# Mutating a minibinder against a MafI family immunity protein

The target is a MafI family immunity protein from Pseudomonadota.

Target sequence: MENEIQRTIISLIQRFRGRLADELLDDYQSTAEHGEWGVAFENLCEQLFEFDVFPSEQEFQNICELGESMKIDPQKWCFLAPPKS

Starting binder, the first template: MKLSEEQKKRIGEIVNSNPEEKLSDSKLERFLASIDYVVENPEIRTKELLLVLLRVFGKNGSEEAIEQIEQIIEVIKQ

Predicted starting complex, target first:
């Protein structure tokens, strides 16, 4: 359970390689590896918005499911929703 | 429940009513997508999440933002 959350956060971070600076993503990966999963998740979401990197529909769904599994308030990711067709 | 195109148009007019704080077309599209996501959540948190969206998209907390929230909620109910 906890290992699955950590693996999922790290996998999510890696999907944004090439779209966010490696220094940021390395920091979030290290944060997650040290057990601060919520901090890594929230930081990733803030920087995605700050740098105008918006997830695909599938990536946003992954973000929602991960935040919900950690019982984080949707205010931490709601601003990343992509347009739906 | 999804917003209609008319509701989206009205919400855009509300949020962009101040010419000094207009969202670009790209940011408006994303703001409306975020509103769509928020209205699919439990109704009791809609005002809180709308305030977050207004702050994140550059509408710093003010009496104007509060009035926009109430206007947007009224559009969503129609």
């Amino acid at each position: 359970m906890e290992n699955e959350i950590q693996r999922t956060i790290i996998s999510l971070i890696q999907r944004f390689r090439g779209r966010l600076a490696d220094e940021l993503l390395d920091d979030y990966q290290s944060t997650a590896e040290h057990g601060e999963w919520g901090v890594a998740f929230e930081n990733l979401c803030e920087q995605l918005f700050e740098f105008d990197v918006f997830p695909s529909e599938q990536e946003f769904q992954n973000i929602c499911e991960l935040g919900e599994s950690m019982k984080i308030d949707p205010q931490k990711w709601c601003f990343l929703a992509p347009p739906k067709s | 429940m999804k917003l209609s195109e008319e509701q989206k148009k009205r919400i855009g007019e509300i949020v962009n009513s101040n010419p000094e704080e207009k969202l670009s077309d790209s940011k408006l599209e994303r703001f409306l997508a975020s509103i769509d996501y928020v209205v699919e959540n439990p109704e009791i948190r809609t005002k809180e999440l709308l305030l977050v969206l207004l702050r994140v998209f550059g509408k710093n907390g003010s009496e104007e933002a509060i009035e926009q929230i109430e206007q947007i909620i009224e559009v969503i109910k129609q």

Every structure and outcome here is a computed prediction, with nothing measured at the bench.

## Helices 2 and 3 around target Cys78 and Phe79

Round 1. The S34A+L53I variant's predicted affinity for the target increases greatly. In binder helix 2, Ser34 hydrogen-bonds to the backbone of target Cys78, whereas Ala34 rests against target Phe79. In helix 3, Ile53 keeps Leu53's contact with Cys78 but gives up Phe79. A small nonpolar group may suit this hydrophobic patch better than a hydroxyl, though neither mutation can be credited alone. The variant becomes the template.

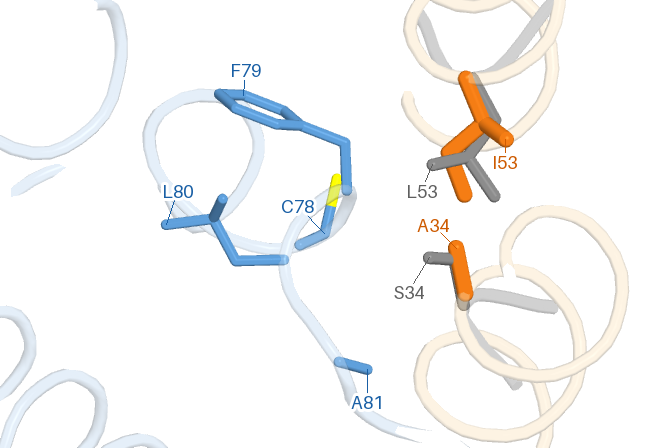
S34A+L53I near target Cys78 and Phe79, with old side chains in gray, new ones in orange and target residues in blue. Each close-up shows one of several predicted models, with close polar atoms joined by dashes; the discussion ignores those that don't recur across predictions.

Round 2. Introduced into the binder, V38L+R45S gives a predicted affinity that is severely compromised. Binder Val38, in helix 2, only grazes target Cys78, while Arg45, in the following loop, forms a salt bridge with target Asp73. The variant cannot be placed reliably, so its contacts are unknown. Serine cannot replace the charge and leucine may crowd the interface, so either could be responsible. The template stays.

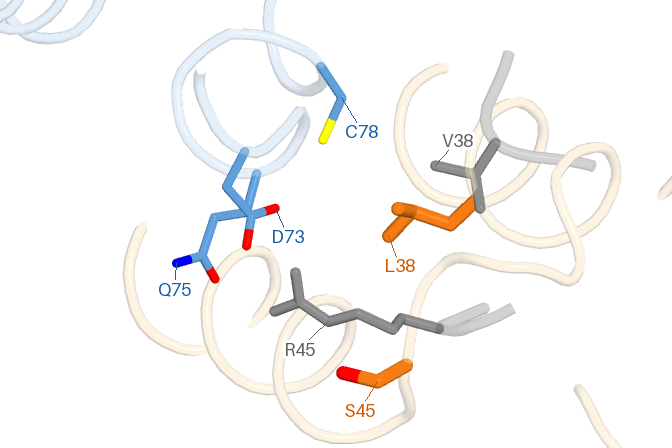
V38L+R45S with target Asp73, Gln75 and Cys78.

Round 3. Introduced into the template, Y37V+F57W produces a large loss in predicted binding. Binder Tyr37, in helix 2, lies against target Phe60, Cys64, Trp77, Cys78 and Ala81 and hydrogen-bonds to Trp77. Binder Phe57, in helix 3, meets target Phe49. No trustworthy arrangement emerges for the variant. Valine is probably too short to stand in for the ring, and tryptophan may be too bulky. Both are dropped.

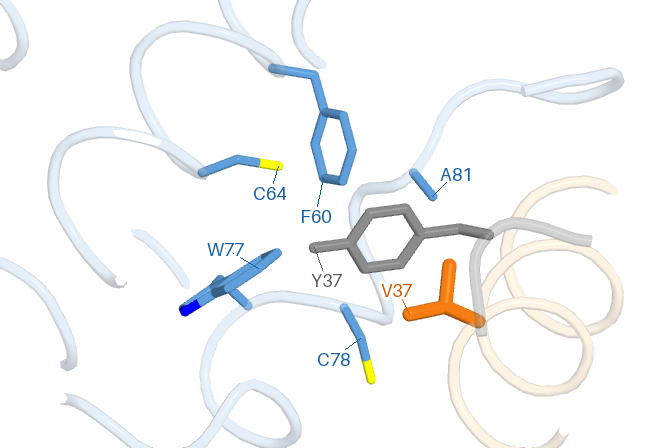
Y37V among target Phe60, Cys64, Trp77, Cys78 and Ala81.

Round 4. Variant V52S+V56K is predicted to be affinity-enhancing. In binder helix 3, Ser52 touches target Gln75 as valine did. Lys56 retains valine's contacts with target Phe49 and Phe79 and adds a salt bridge to target Glu46. Lysine plausibly fits because its hydrocarbon stem can lie along the rings while its charged tip reaches the acid, although its effect is not isolated. Elsewhere, binder Phe57 gains target Phe79, and binder Tyr37 loses target Cys64 and the hydrogen bond to Trp77. Both mutations are carried forward.

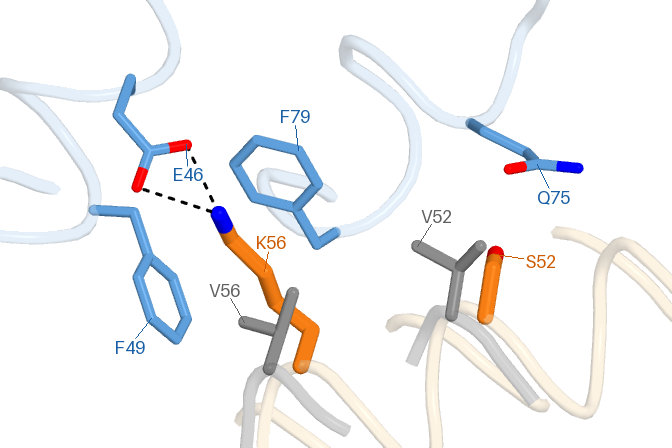
V52S+V56K beside target Glu46, Phe49, Gln75 and Phe79.

## Helix 2 and the loop that follows it

Round 5. Against the target, E29K+A34L makes for a much worse predicted binder. Binder Lys29 touches target Pro83 as glutamate did, and Leu34 adds target Cys78 to alanine's contact with Phe79. Their neighbours rearrange: binder Lys27 and Arg30 pick up target Phe49, Arg30 leaves Pro83, and binder Tyr37 loses target Trp77 and Cys78. The larger leucine may lever helix 2 out of position, though the charge reversal could also contribute. Neither is kept.

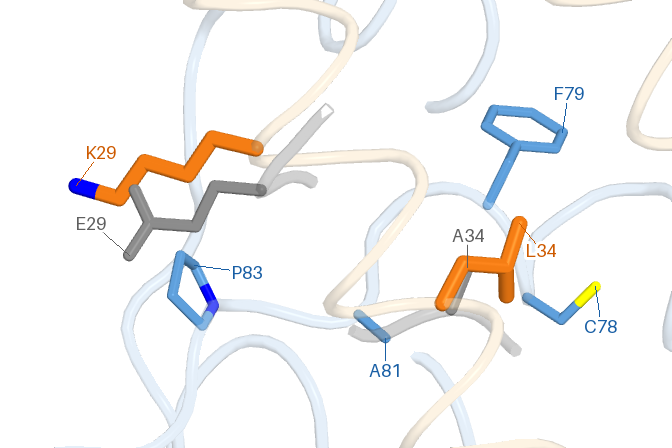
E29K+A34L with target Cys78, Phe79, Ala81 and Pro83.

Round 6. The E40Q variant's computed affinity for the target increases. Glu40, in binder helix 2, forms a salt bridge with target Lys84, while the neutral Gln40 has no lasting partner. However, binder Tyr37 regains target Cys64, and the binder's loop residue Ile44 settles against target Pro74. Salt bridges exposed to water are often worth little, so giving this one up may allow more useful packing nearby. E40Q joins the template.

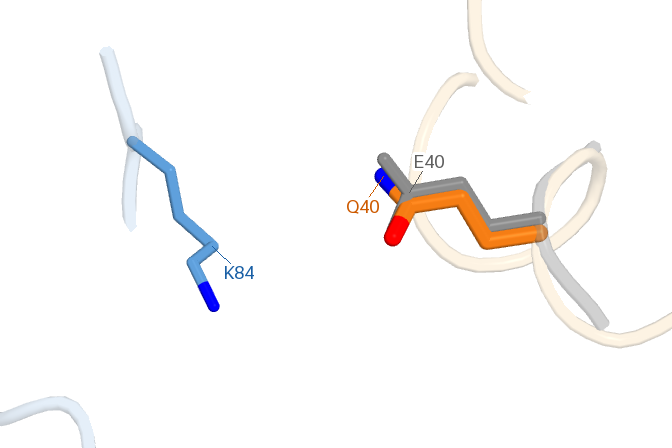
E40Q beside target Lys84.

Round 7. Introduced into the binder, T46S gives a modelled affinity that is essentially conserved. Neither threonine nor serine at this loop position makes persistent contact with the target, which probably explains why removing a methyl group matters little. The template keeps Thr46.

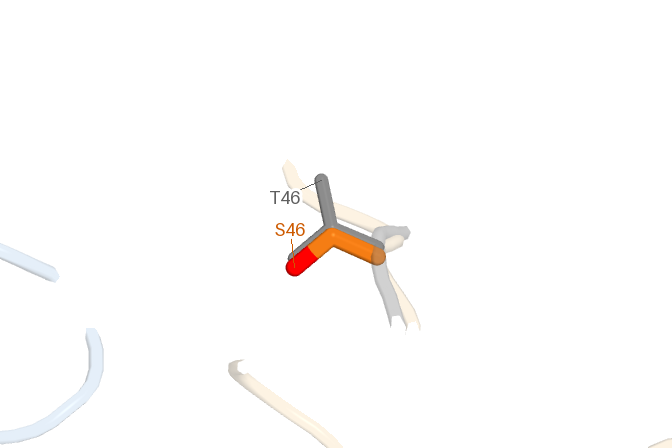
T46S, with no target residue near enough to be drawn.

## The aromatic contacts and their neighbours

Round 8. Introduced into the template, Y37F+S52I produces a loss in predicted binding. Binder Phe37 touches the same target residues as tyrosine, and Ile52 still meets target Gln75, but binder Phe57 slips off target Phe79. A bulky hydrophobic group may suit the polar Gln75 less well than serine does, although this round cannot separate that from the missing tyrosine hydroxyl. The pair is set aside.

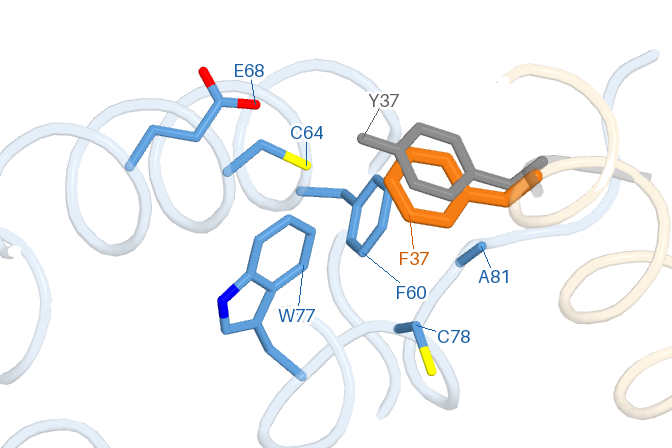
Y37F with target Phe60, Cys64, Trp77, Cys78 and Ala81.

Round 9. Variant F57W is predicted to be strongly affinity-lowering. Binder Trp57 contacts target Phe49 and Phe79, just as phenylalanine does. Farther away, binder Tyr37 recovers its hydrogen bond to target Trp77 and binder Val38 meets target Cys78, while binder Ile44 and Leu49 lose target Pro74 and Cys78, respectively. The larger ring may change how the whole binder sits. This isolated result also suggests that F57W contributed to the loss in round 3. Phe57 stays.

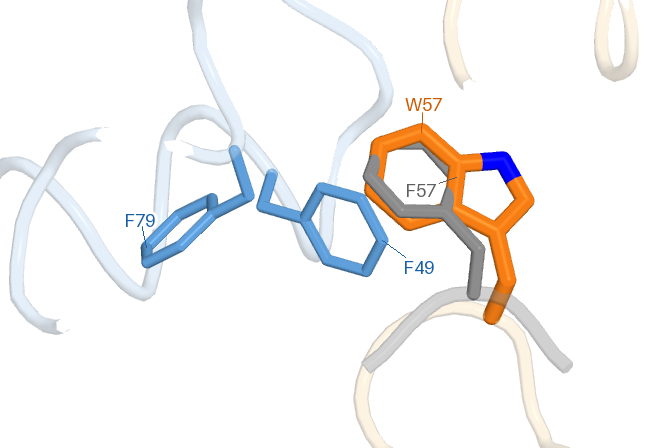
F57W against target Phe49 and Phe79.

Round 10. Against the target, Y37F+I44F makes for a binder of roughly unchanged predicted strength. In the binder's loop, Phe44 keeps isoleucine's contact with target Pro74 and extends to target Glu68 and Trp77. Binder Phe37 holds tyrosine's partners except target Cys64. The effects may cancel or both be small, but the wider footprint brings no evident benefit. The template is retained.

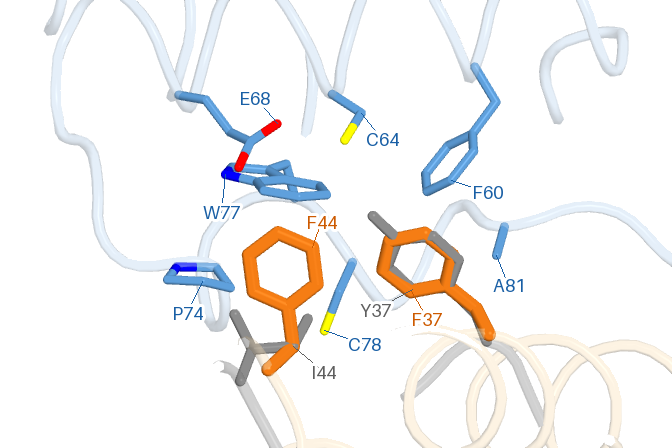
Y37F+I44F near target Phe60, Cys64, Glu68, Pro74 and Trp77.

Round 11. The Y37T+L49V variant's predicted affinity for the target decreases sharply. Of the broad target surface covered by binder Tyr37, threonine reaches only Ala81. In helix 3, Val49 keeps target Cys78 but loses leucine's contacts with target Pro74 and Gln75. Both replacements are short and branch close to the backbone, so they probably leave space unfilled. Neither is carried forward.

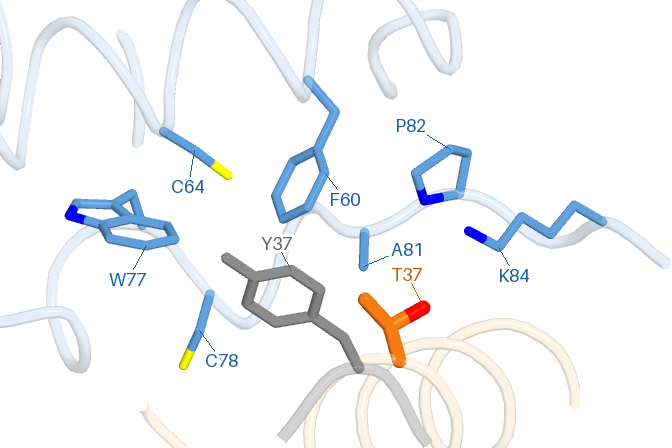
Y37T with target Phe60, Cys64, Trp77, Cys78 and Ala81.

Round 12. Introduced into the binder, R30W+F57Y gives an expected affinity that is heavily compromised. In helix 2, Trp30 keeps arginine's contacts with target Phe54 and Pro83 and adds target Ala81 and Pro82. Binder Tyr57 retains target Phe49 and Phe79, adds Phe54 and hydrogen-bonds to the Phe79 backbone. Binder Ile44 loses target Pro74, but the contacts mostly grow and do not explain so large a drop. Crowding, or the cost of burying a hydroxyl, is a possible cause. The template stands.

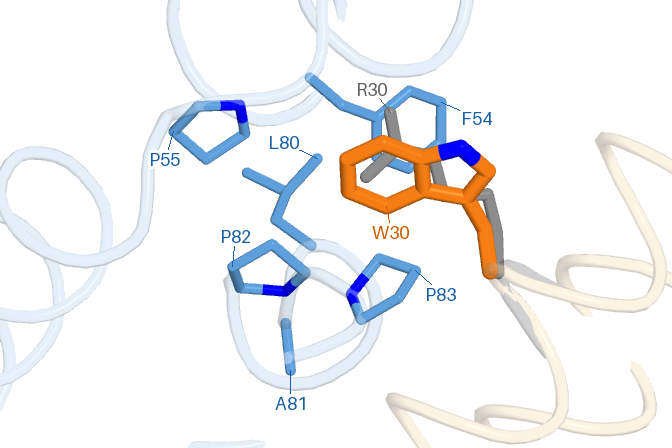
R30W beside target Phe54, Ala81, Pro82 and Pro83.

Round 13. Introduced into the template, R30N+Y37F produces a gain in predicted binding. Binder Asn30 stays on target Phe54 but lets go of Pro83, and binder Phe37 keeps tyrosine's partners apart from target Cys64. Binder Phe57 now reaches Phe54 as well. A shorter, uncharged residue at position 30 may leave room for these rings to meet. Y37F has now accompanied a loss, a tie and a gain, so the hydroxyl looks dispensable, without evidence that removing it helps. This variant becomes the template.

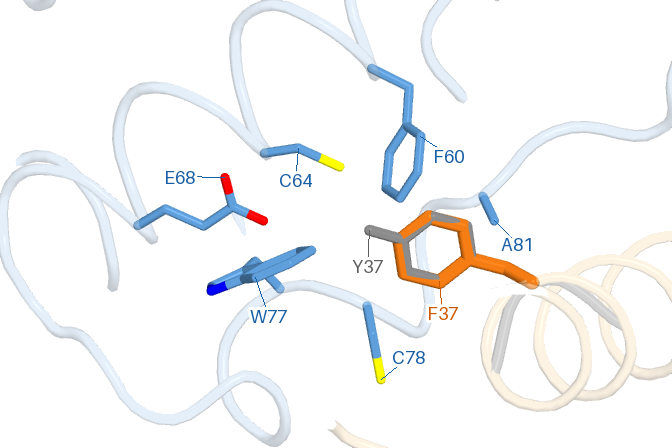
Y37F amid target Phe60, Cys64, Glu68, Trp77, Cys78 and Ala81.

Round 14. Variant S4T+F57M is computed to be strongly affinity-lowering. Binder position 4, in a loop, does not engage the target steadily as either serine or threonine. Binder Met57 keeps target Phe49 but loses target Phe54 and Phe79, and binder Ala34 also parts from Phe79. F57M is the likelier cause, since a flexible chain lacks the flat face that a ring offers to aromatic neighbours. Both mutations are discarded.

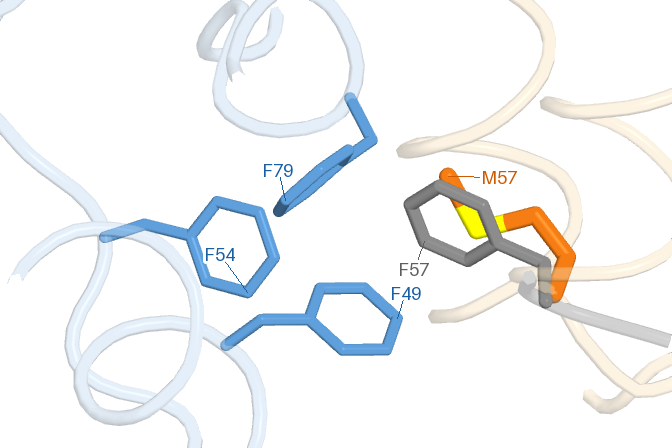
F57M with target Phe49, Phe54 and Phe79.

## The edges near target Glu46 and Pro83

Round 15. Against the target, N30D+K56R makes for a far worse predicted binder. In the template, binder Asn30 touches target Phe54, and binder Lys56 pairs with target Glu46 while lying across Phe49 and Phe79. The variant's placement is too uncertain to read new contacts. Aspartate may put an unwelcome charge beside a hydrophobic ring, or arginine's broad tip may not fit where lysine does. The template is unchanged.

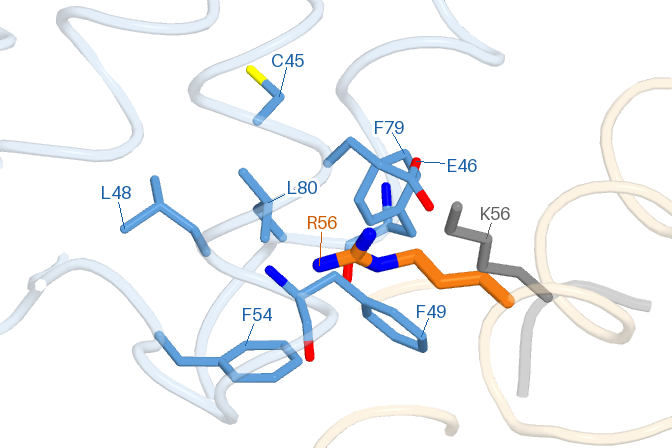
K56R, with the variant laid onto the template's pose, near target Glu46, Phe49, Phe54 and Phe79.

Round 16. The E29N+A33F variant's modelled affinity for the target decreases. In binder helix 2, Asn29 only brushes target Pro83, where glutamate rested against it. Binder Phe33 keeps alanine's contacts with target Pro82 and Pro83 and adds Lys84, and binder Asn30 gains Pro83. These contacts give no clear reason for the decline, though a large ring may sit awkwardly on this proline-rich loop. Neither mutation is adopted.

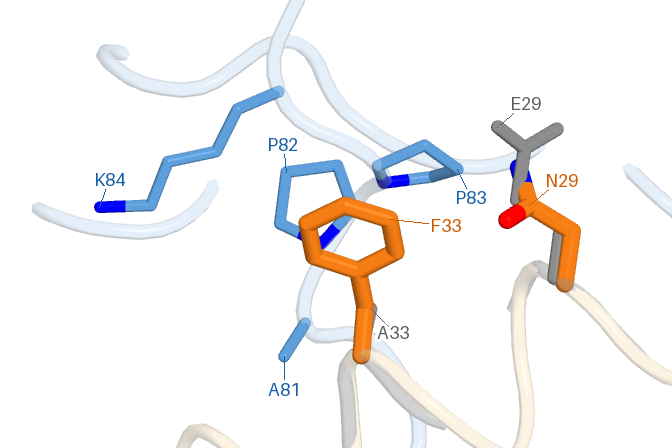
E29N+A33F beside target Ala81, Pro82, Pro83 and Lys84.

## The whole interface

The best design is the template from round 13, carrying R30N+S34A+Y37F+E40Q+V52S+L53I+V56K. It is predicted to bind far better than the starting design, and its interface is modelled with confidence.

Final sequence: MKLSEEQKKRIGEIVNSNPEEKLSDSKLENFLAAIDFVVQNPEIRTKELLLSILRKFGKNGSEEAIEQIEQIIEVIKQ

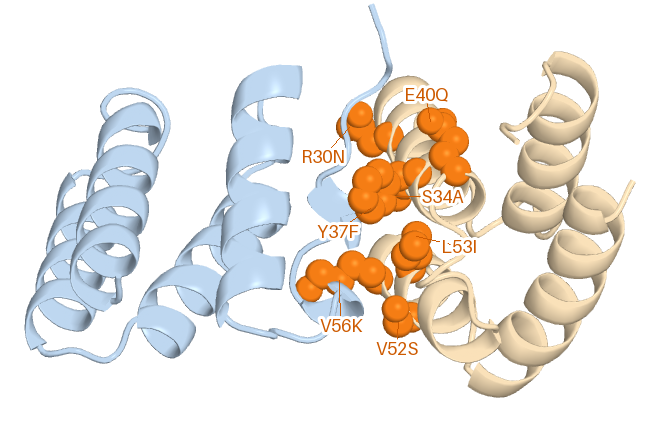
The final complex, with the target in pale blue, the binder in pale orange and side chains that differ from the start as orange spheres.

The predictions favor a binder anchored by aromatic rings at positions 37 and 57. Position 37 takes phenylalanine or tyrosine against target Phe60, Trp77, Cys78 and Ala81, while variants with valine or threonine there fare much worse. Position 57 looks stricter: phenylalanine fits among target Phe49, Phe54 and Phe79, and every variant with tryptophan, tyrosine or methionine loses much predicted affinity.

Around these anchors, the favored binder has a small Ala34 on target Phe79, aliphatic Leu49 and Ile53 on target Cys78, and Ile44 on target Pro74. Its edges are more polar, with Lys56 reaching target Glu46, Lys27 paired with target Asp52, Ser52 beside target Gln75, and neutral amides at binder positions 30 and 40.

The predictions argue against large hydrophobic residues at binder positions 30, 33, 34 and 52, and against the pairs V38L+R45S and N30D+K56R. Most of these preferences come from paired mutations and remain inferences. Overall, keeping the anchor rings well seated appears to matter more than adding contacts.